The target is the FAD assembly factor SdhE from a Gammaproteobacteria bacterium.

Target sequence: MEEDERKARWRSRRGLLELDLILVPFVENCFAGLPERLRRDYLDLLTADDVDAYAWLTSSESAPGRYKRIVDVIKQSVGGDFEKA

Starting antibody Fv, numbered sequentially along each chain: VH: QVQLVESGGGVVRPGRSLRLSCAASGFTYDTYEDNWVRQAPGKGLEWVAYISSIRGSKFYRDSVKGRFTISRDDSKNTLYLQMNSLRTEDTAVYYCARIEYYYDSSSGTLVYSDVWGLGTTVTVSS VL: DIVMTQSPLSLSVTPGEPASISCRSSQSSEKWLAGLLLDWYLQKPGHSPQLLIYLLSNRASGVPDRFSGSGSGTEYTLKISRVEAEDVGVYYCMQHQLFPLTFGQGTKLEIK

The two are predicted to dock like this:
């Protein structure tokens, strides 16, 4: 639990400001409250290339099924809703 | 005092290569974004390429993909732009620019500042 | 790609008077909860660009409070409450919401 949170916090800081502005608040405010499966999905998402993760989280591309649920959860969190018309 | 210094510009014929360098000094933040931005004579600013800090994620404008490569050597604190297959349309002053930032999510504050080099001129002509 | 369209492209202002520069994005900020990530730069004659405003409305360090930024949707504005001689140059908006990063065409500000 505490180890996974430490990993998530460390790996969420990408050095790409536009992605950090999404992931850092999410891991600080939302990660610990996720069900175990979504915490694992988040850690898995963090193994993706920044180009791909950025495109999914900004809705430039659809996330693949493997990541769709956690991407949707992040987008719906406070400050993360990028799909409004 | 923070500083970026470009070098490696010159006059070349189409199809040739140049490597631009950008030496960085005085920076202390570990989160930053590096860019090459160019300006053709009498024209506006045009973004060329980007590399992130930490993971080194790279992005390019479409017209340079496959020809230009951005890279960074952390041991030399130097940003590079390798420009292959140069075209007359690539003629411009090339700037390197760094945005240093620090995001404190607990307070919601963002420290955000830019540094630009003075530019190096690339001329591609027959 | 997000196209940024500036108006006017040229502006001549009497010292002490206000100035306003508009930037229109080809995509509405309503697509993104945090809005469009948009910065303003000034390039003074013979100089490199310098940041004025970041993330719509935040002044960069050392930028006078006569500069302000605002906007939403597709419309973004830089205002100078009282233009001074040192404000001469070309102003650019730049979006960094989506790659490729894109600048407006620039607005040249001159003193009458």
């Amino acid at each position: 639990m505490e180890e996974d949170e430490r990993k998530a916090r460390w790996r969420s800081r990408r050095g790409l400001l536009e992605l950090d502005l999404i992931l850092v608040p999410f891991v600080e405010n939302c990660f610990a409250g996720l069900p175990e499966r979504l915490r694992r999905d988040y850690l898995d998402l963090l193994t993706a290339d920044d180009v791909d993760a950025y495109a999914w989280l900004t809705s430039s591309e659809s996330a693949p099924g493997r990541y769709k649920r956690i991407v949707d959860v992040i987008k719906q969190s406070v400050g993360g809703d990028f799909e409004k018309a | 005092q923070v500083q970026l210094v470009e070098s490696g510009g010159g006059v070349v014929r189409p199809g040739r290569s140049l490597r631009l360098s950008c030496a960085a000094s005085g920076f202390t933040y570990d989160t930053y974004e590096d860019n090459w931005v160019r300006q053709a004579p009498g024209k506006g600013l045009e973004w060329v390429a980007y590399i992130s800090s930490i993971r080194g994620s790279k992005f390019y404008r479409d017209s340079v993909k496959g020809r230009f490569t951005i890279s960074r050597d952390d041991s030399k604190n130097t940003l590079y732009l390798q420009m292959n297959s140069l075209r007359t349309e690539d003629t411009a002053v090339y700037y390197c620019a760094r945005i240093e930032y620090y995001y404190d999510s607990s307070s919601g504050t963002l420290v955000y500042s830019d540094v630009w080099g003075l530019g190096t001129t690339v001329t591609v002509s027959s | 790609d997000i196209v940024m369209t500036q108006s006017p492209l040229s502006l001549s202002v009497t010292p002490g008077e206000p100035a306003s520069i508009s930037c229109r994005s080809s995509q509405s900020s309503e697509k993104w909860l945090a809005g469009l990530l948009l910065d303003w730069y000034l390039q003074k004659p013979g100089h490199s660009p310098q940041l004025l405003i970041y993330l719509l409305s935040n002044r960069a360090s050392g930028v006078p409070d006569r500069f302000s930024g605002s906007g939403s949707g597709t419309e973004y504005t830089l205002k100078i409450s009282r233009v001074e001689a040192e404000d001469v140059g070309v102003y650019y908006c730049m979006q960094h919401q989506l790659f490729p990063l894109t600048f407006g065409q620039g607005t040249k500000l001159e003193i009458k």

All structures and binding effects here come from computation, not measurement.

In the starting template, VH Tyr32 grazes target Gly15, while VH Tyr101 rests against target Gly15 and Leu17 and hydrogen-bonds to Asp20 and the Leu16 and Leu17 backbone. Would you expect VH Tyr32Leu + Tyr101Phe to destabilise the complex?

Prediction: Yes, it is likely destabilised, and the template stays. No reliable pose emerges. Losing the VH Tyr101 hydroxyl may matter, but this step cannot separate the two changes.

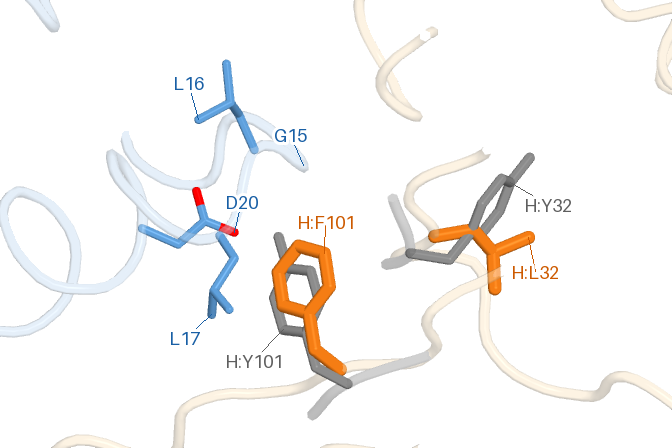
VH Tyr32Leu + Tyr101Phe, with old side chains gray, new ones orange, and target Gly15, Leu16, Leu17 and Asp20 blue. Throughout, dashed lines are the polar contacts of just the one model drawn; only those that persist from model to model count as bonds in the text.

VH Ser53 hydrogen-bonds to the backbone of target Gly15. Any binding benefit from VH Ser53Trp?

Prediction: None. It is a predicted liability and is dropped. The binder cannot be placed with confidence, perhaps because an indole is too bulky so near the target backbone.

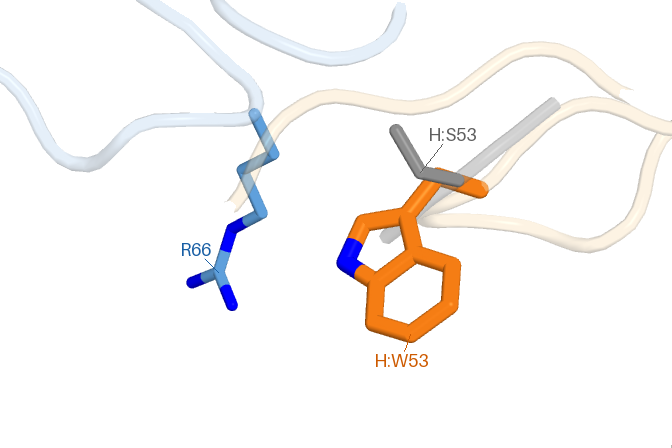
VH Ser53Trp, with the binders superimposed and target Arg66 drawn.

VH Leu110 only brushes target Leu17, and VL Lys31 has no lasting target contact. Give me a call on VH Leu110Phe + VL Lys31Asn: keep, cut, or indifferent?

Prediction: Keep; modelled binding improves, and this becomes the template. VH Phe110 lies against target Asp20, Leu21 and Pro25, while VL Asn31 makes no steady contact. The pose shifts: VH Tyr50 gains hydrogen bonds to target Glu18 and the Leu17 backbone, and VH Glu33 loses its bond to that backbone. The ring covering the helix is the likelier contributor, though neither change is tested alone.

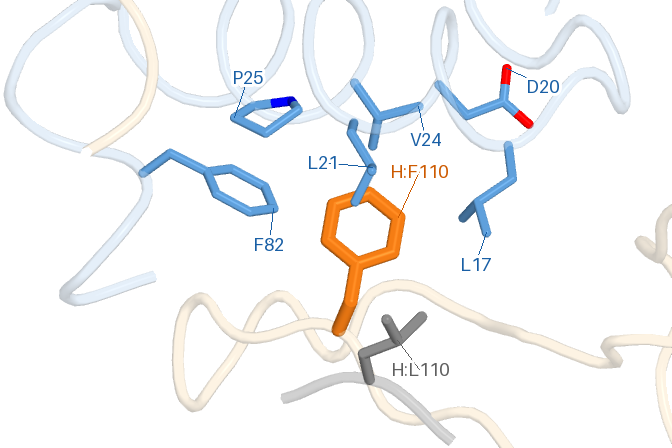
VH Leu110Phe with target Leu17, Asp20, Leu21, Val24 and Pro25.

VH Phe110 now covers target Asp20, Leu21 and Pro25. Is it true that VH Phe110Tyr would leave binding unaffected?

Prediction: No, binding is expected to drop, so phenylalanine stays. Tyrosine hydrogen-bonds to the target Asp20 backbone but loses Pro25. The added bond apparently does not repay the lost nonpolar packing.

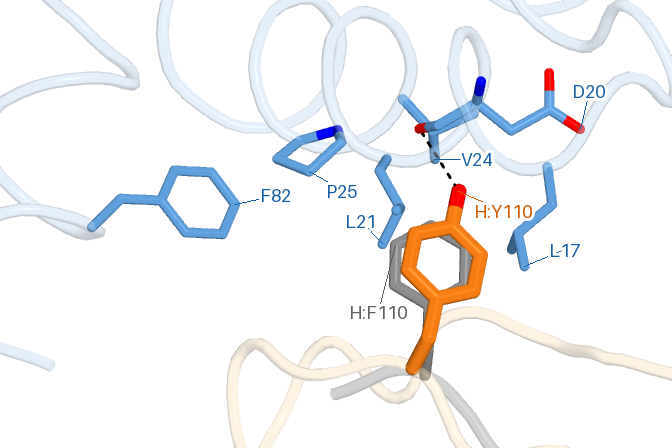
VH Phe110Tyr with target Asp20, Leu21, Val24 and Pro25.

VH Ile54 sits against target Arg14 and Gly15, and VH Phe59 against target Leu16 and Val51. Does VH Ile54Lys + Phe59Tyr make this a better binder?

Prediction: No, computed binding is about the same, and the template stands. The lysine keeps the isoleucine's contacts, plausibly through its aliphatic stem, while the tyrosine keeps only target Val51. Hydrogen bonds gained and lost elsewhere may offset each other.

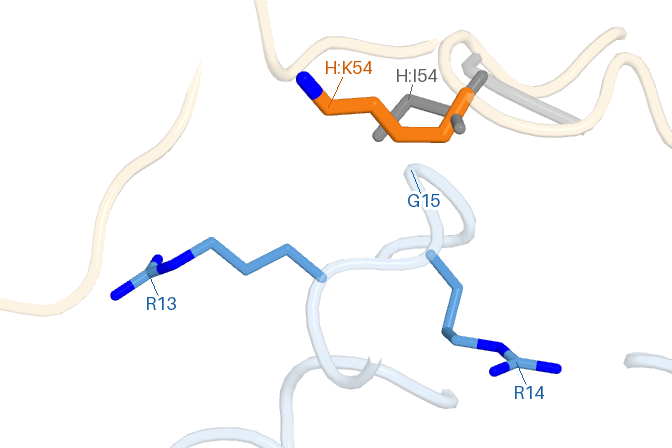
VH Ile54Lys with target Arg13, Arg14 and Gly15.

VL Leu33 touches target Phe82. Would you expect VL Leu33Ile to destabilise the complex?

Prediction: No, stability likely stays about the same, and the change is not adopted. Isoleucine reaches target Ile22, Ile74, Lys75 and Val78, but neighbouring VL Trp32 loses target Ile22 and Val78. This looks like an even trade of hydrophobic contacts.

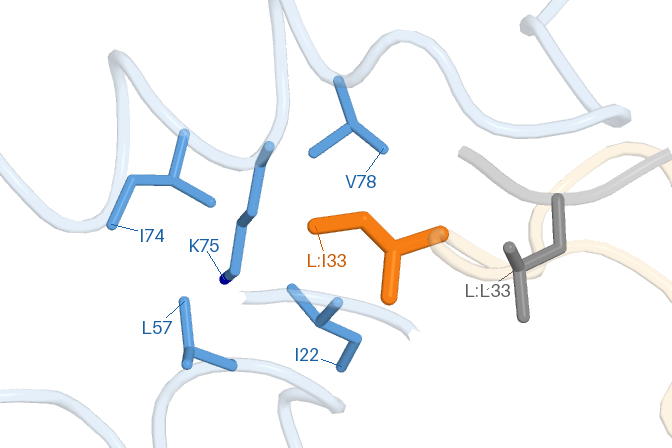
VL Leu33Ile, with the binders superimposed and target Ile22, Ile74, Lys75 and Val78 drawn.

The ring of VH Phe110 spans target Asp20, Leu21 and Pro25. Any binding benefit from VH Phe110Asn?

Prediction: None. It is a computed liability and is left out. Of those residues, asparagine retains only Leu21, suggesting that a short polar amide cannot cover this helical surface.

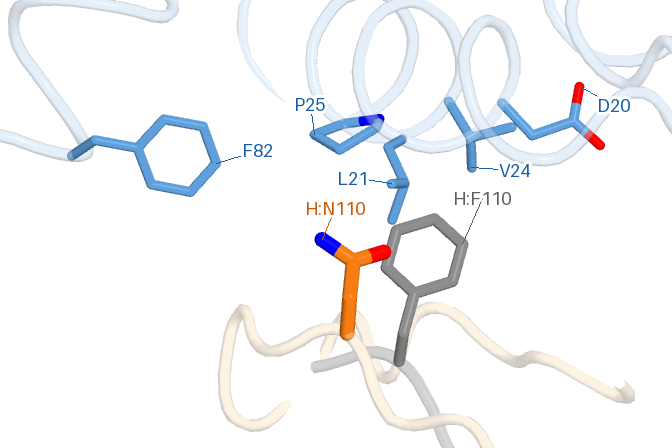
VH Phe110Asn with target Asp20, Leu21, Val24 and Pro25.

VH Tyr32 skims target Gly15, while VH Tyr101 packs against target Leu17 and Asp20 and hydrogen-bonds to Asp20 and the Leu16 and Leu17 backbone. What is your call on VH Tyr32Asn + Tyr101Leu: keep, cut, or indifferent?

Prediction: Cut; predicted binding worsens sharply, and the pose is uncertain. Leucine offers neither the ring nor the hydroxyl of VH Tyr101, a plausible cause, although the other change may contribute.

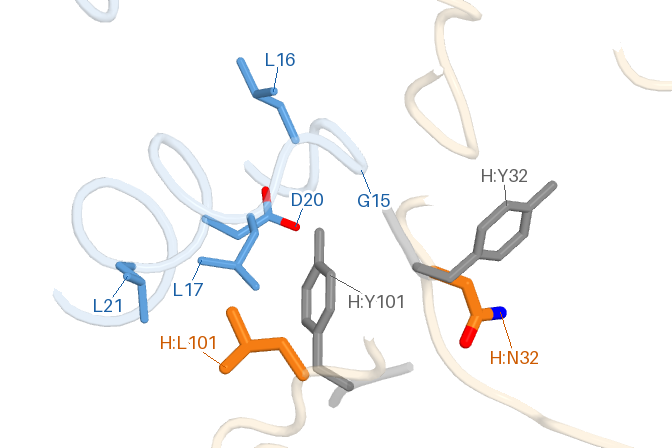
VH Tyr32Asn + Tyr101Leu with target Gly15, Leu16, Leu17 and Asp20.

In the current template, VH Tyr112 has no steady contact with the target. Is it true that VH Tyr112Leu would leave binding unaffected?

Prediction: No, binding is expected to rise, and the change joins the template. The leucine settles against target Leu17. A compact, branched hydrocarbon probably fits beside that nonpolar side chain better than a long, polar-tipped ring.

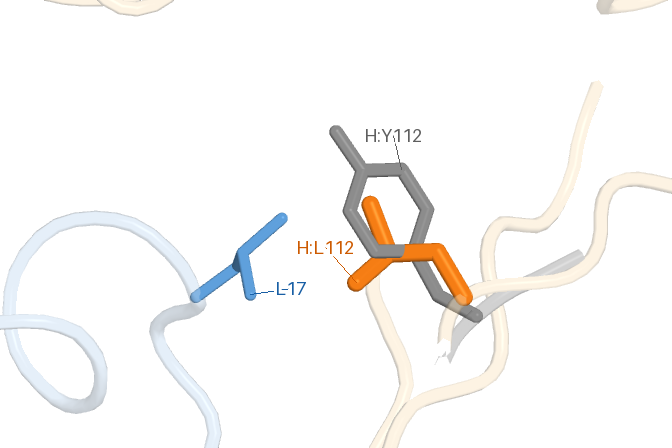
VH Tyr112Leu with target Leu17.

VH Ser53 hydrogen-bonds to the target Gly15 backbone, and VL Ala34 lightly touches target Phe82 and Glu83. Does VH Ser53Asn + VL Ala34Ser make this a better binder?

Prediction: No, it is modelled as a far worse one, without a dependable pose, and both changes are discarded. As with tryptophan, a larger residue may crowd VH position 53, but an effect of the VL change cannot be excluded.

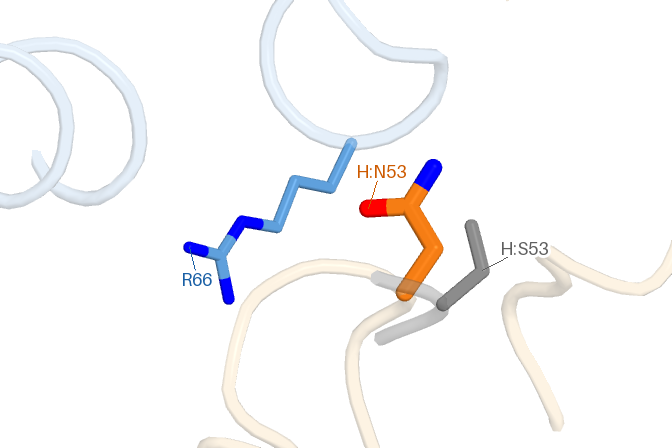
VH Ser53Asn, with the binders superimposed and target Arg66 drawn.

VL Leu55 rests on target Leu21. Would you expect VL Leu55Arg to destabilise the complex?

Prediction: Yes, it is likely destabilised, so leucine remains. Arginine still touches target Leu21 and adds a hydrogen bond to the Phe82 backbone. However, VH Phe110 loses target Val24 and VH Leu112 loses target Leu17, so the long charged side chain may disturb nearby hydrophobic packing.

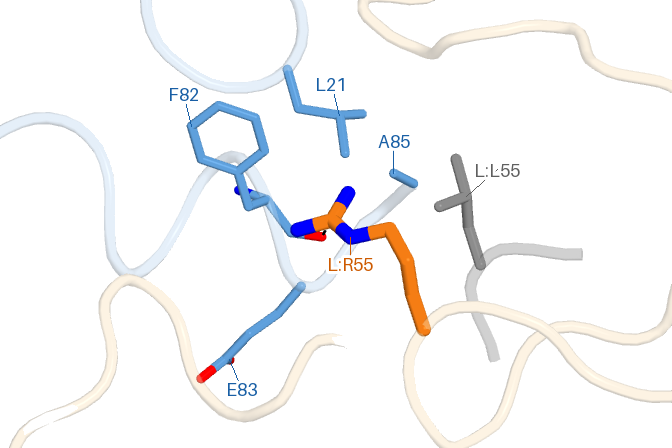
VL Leu55Arg with target Leu21, Phe82, Glu83 and Ala85.

VH Ser52 lies against target Leu16. Any binding benefit from VH Ser52Asn?

Prediction: Yes, a large predicted benefit, and this becomes the template. Asparagine contacts target Gly15 and hydrogen-bonds to its backbone. The pose shifts: VH Tyr50 also bonds to that backbone while releasing target Glu18, VH Arg55 packs against target Arg14 and Asp50, and VH Ser53 loses its bonds to target Gly15. Glycine leaves its backbone accessible, and the amide may have just the reach to use it.

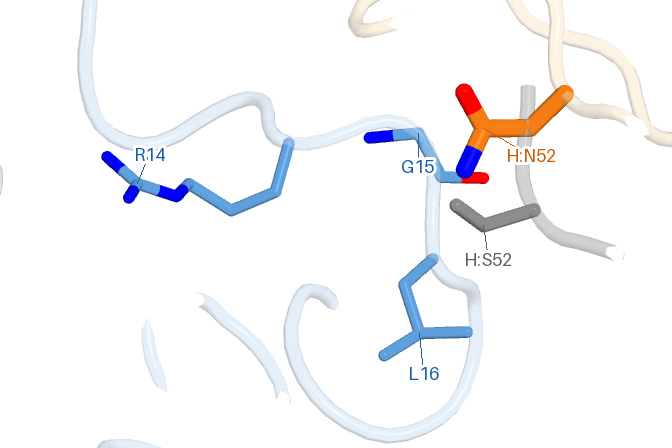
VH Ser52Asn with target Arg14, Gly15 and Leu16.

VH Phe110 now contacts target Asp20, Leu21, Val24 and Pro25. Give me a call on VH Phe110Trp: keep, cut, or indifferent?

Prediction: Cut; computed binding worsens greatly. Tryptophan touches the same residues, so the contacts do not explain the result. Its larger ring may strain the fit.

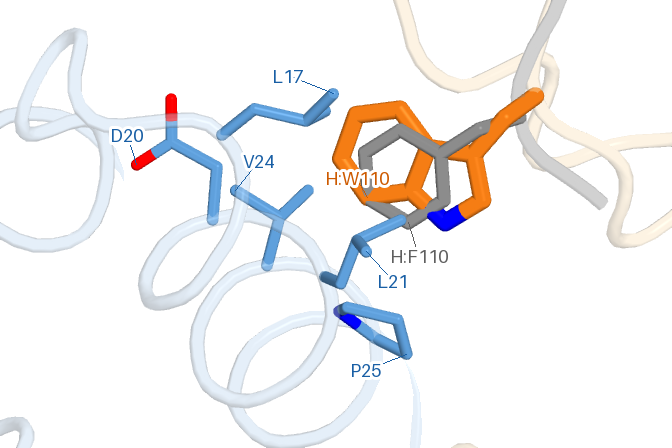
VH Phe110Trp with target Asp20, Leu21, Val24 and Pro25.

VH Tyr101 packs against target Leu17 and Asp20 and hydrogen-bonds to Asp20 and the Gly15 and Leu17 backbone. VL Trp32 lies on target Gly79 and Phe82. Is it true that VH Tyr101Thr + VL Trp32Val would leave binding unaffected?

Prediction: No, binding is expected to fall, and neither change is kept. Threonine hydrogen-bonds to target Arg13 and still touches Leu17, but the tyrosine's bonds are gone. Valine moves to target Val78, and VH Phe110 loses target Pro25. Removing either aromatic ring could be responsible.

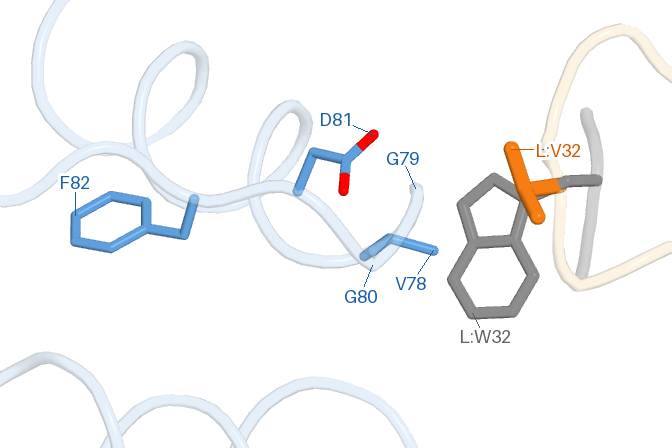
VL Trp32Val with target Val78, Gly79 and Phe82.

VH Ile54 lies along target Arg13, Arg14 and Gly15. Does VH Ile54Gly make this a better binder?

Prediction: No, it is predicted to be much worse, so isoleucine stays. The binder adopts a different pose, with the glycine merely grazing target Arg66. Removing the side chain probably takes away support for the target loop and may loosen CDR-H2.

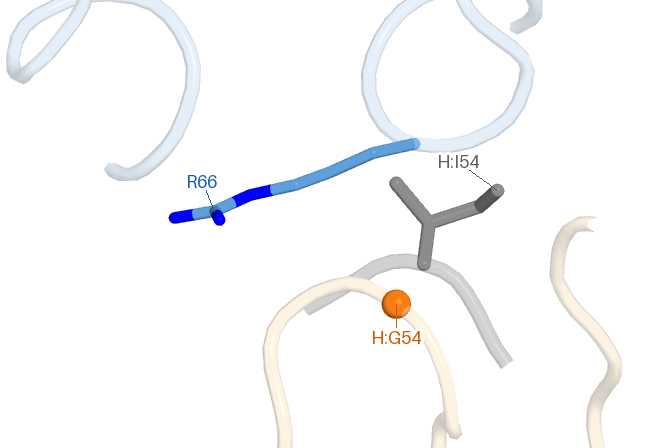
VH Ile54Gly, with the binders superimposed and target Arg66 drawn.

VH Asn52 touches target Gly15 and hydrogen-bonds to its backbone. Would you expect VH Asn52Trp to destabilise the complex?

Prediction: Yes, it is likely destabilised severely, and the template is retained. No trustworthy pose is found. Tryptophan removes the amide and is probably too large for a site that accommodates serine or asparagine.

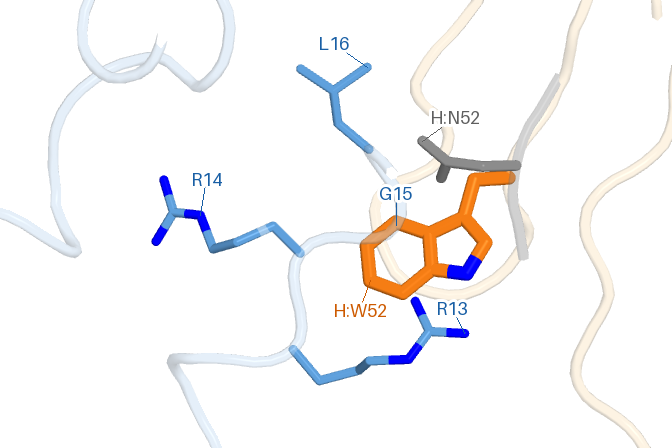
VH Asn52Trp with target Arg13, Arg14, Gly15 and Leu16.

The best design in the series carries VH Ser52Asn + Leu110Phe + Tyr112Leu and VL Lys31Asn. Its predicted binding is far better than that of the start, and its interface is modelled with confidence.

Final sequence: VH: QVQLVESGGGVVRPGRSLRLSCAASGFTYDTYEDNWVRQAPGKGLEWVAYINSIRGSKFYRDSVKGRFTISRDDSKNTLYLQMNSLRTEDTAVYYCARIEYYYDSSSGTFVLSDVWGLGTTVTVSS VL: DIVMTQSPLSLSVTPGEPASISCRSSQSSENWLAGLLLDWYLQKPGHSPQLLIYLLSNRASGVPDRFSGSGSGTEYTLKISRVEAEDVGVYYCMQHQLFPLTFGQGTKLEIK

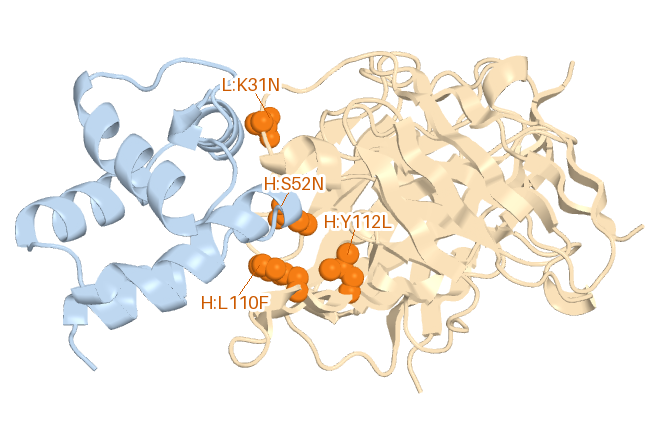
The final complex, with the target pale blue, the binder pale orange and side chains that differ from the start as orange spheres.

The predictions favor a binder that hydrogen-bonds to the target loop around Gly15 and covers the following helix with nonpolar side chains. At the loop, they favor asparagine at VH 52, a side chain able to pack at VH 54, and probably a small serine at VH 53. Tyrosine at VH 101 links the target backbone to target Asp20 and appears important, though it is only ever changed alongside another residue.

On the helix, they favor leucine at VH 112 against target Leu17, leucine at VL 55 against target Leu21, and phenylalanine at VH 110 across target Asp20, Leu21, Val24 and Pro25. The final model also pairs VH Arg55 with target Asp50, VL His96 with target Glu18 and VL Asn31 with target Thr58, contacts whose individual worth is untested.

They disfavor tryptophan at VH 52 or 53, glycine at VH 54, arginine at VL 55, and more polar or larger replacements for VH Phe110. Along this helix, an extra hydrogen bond is not predicted to make up for lost hydrophobic packing.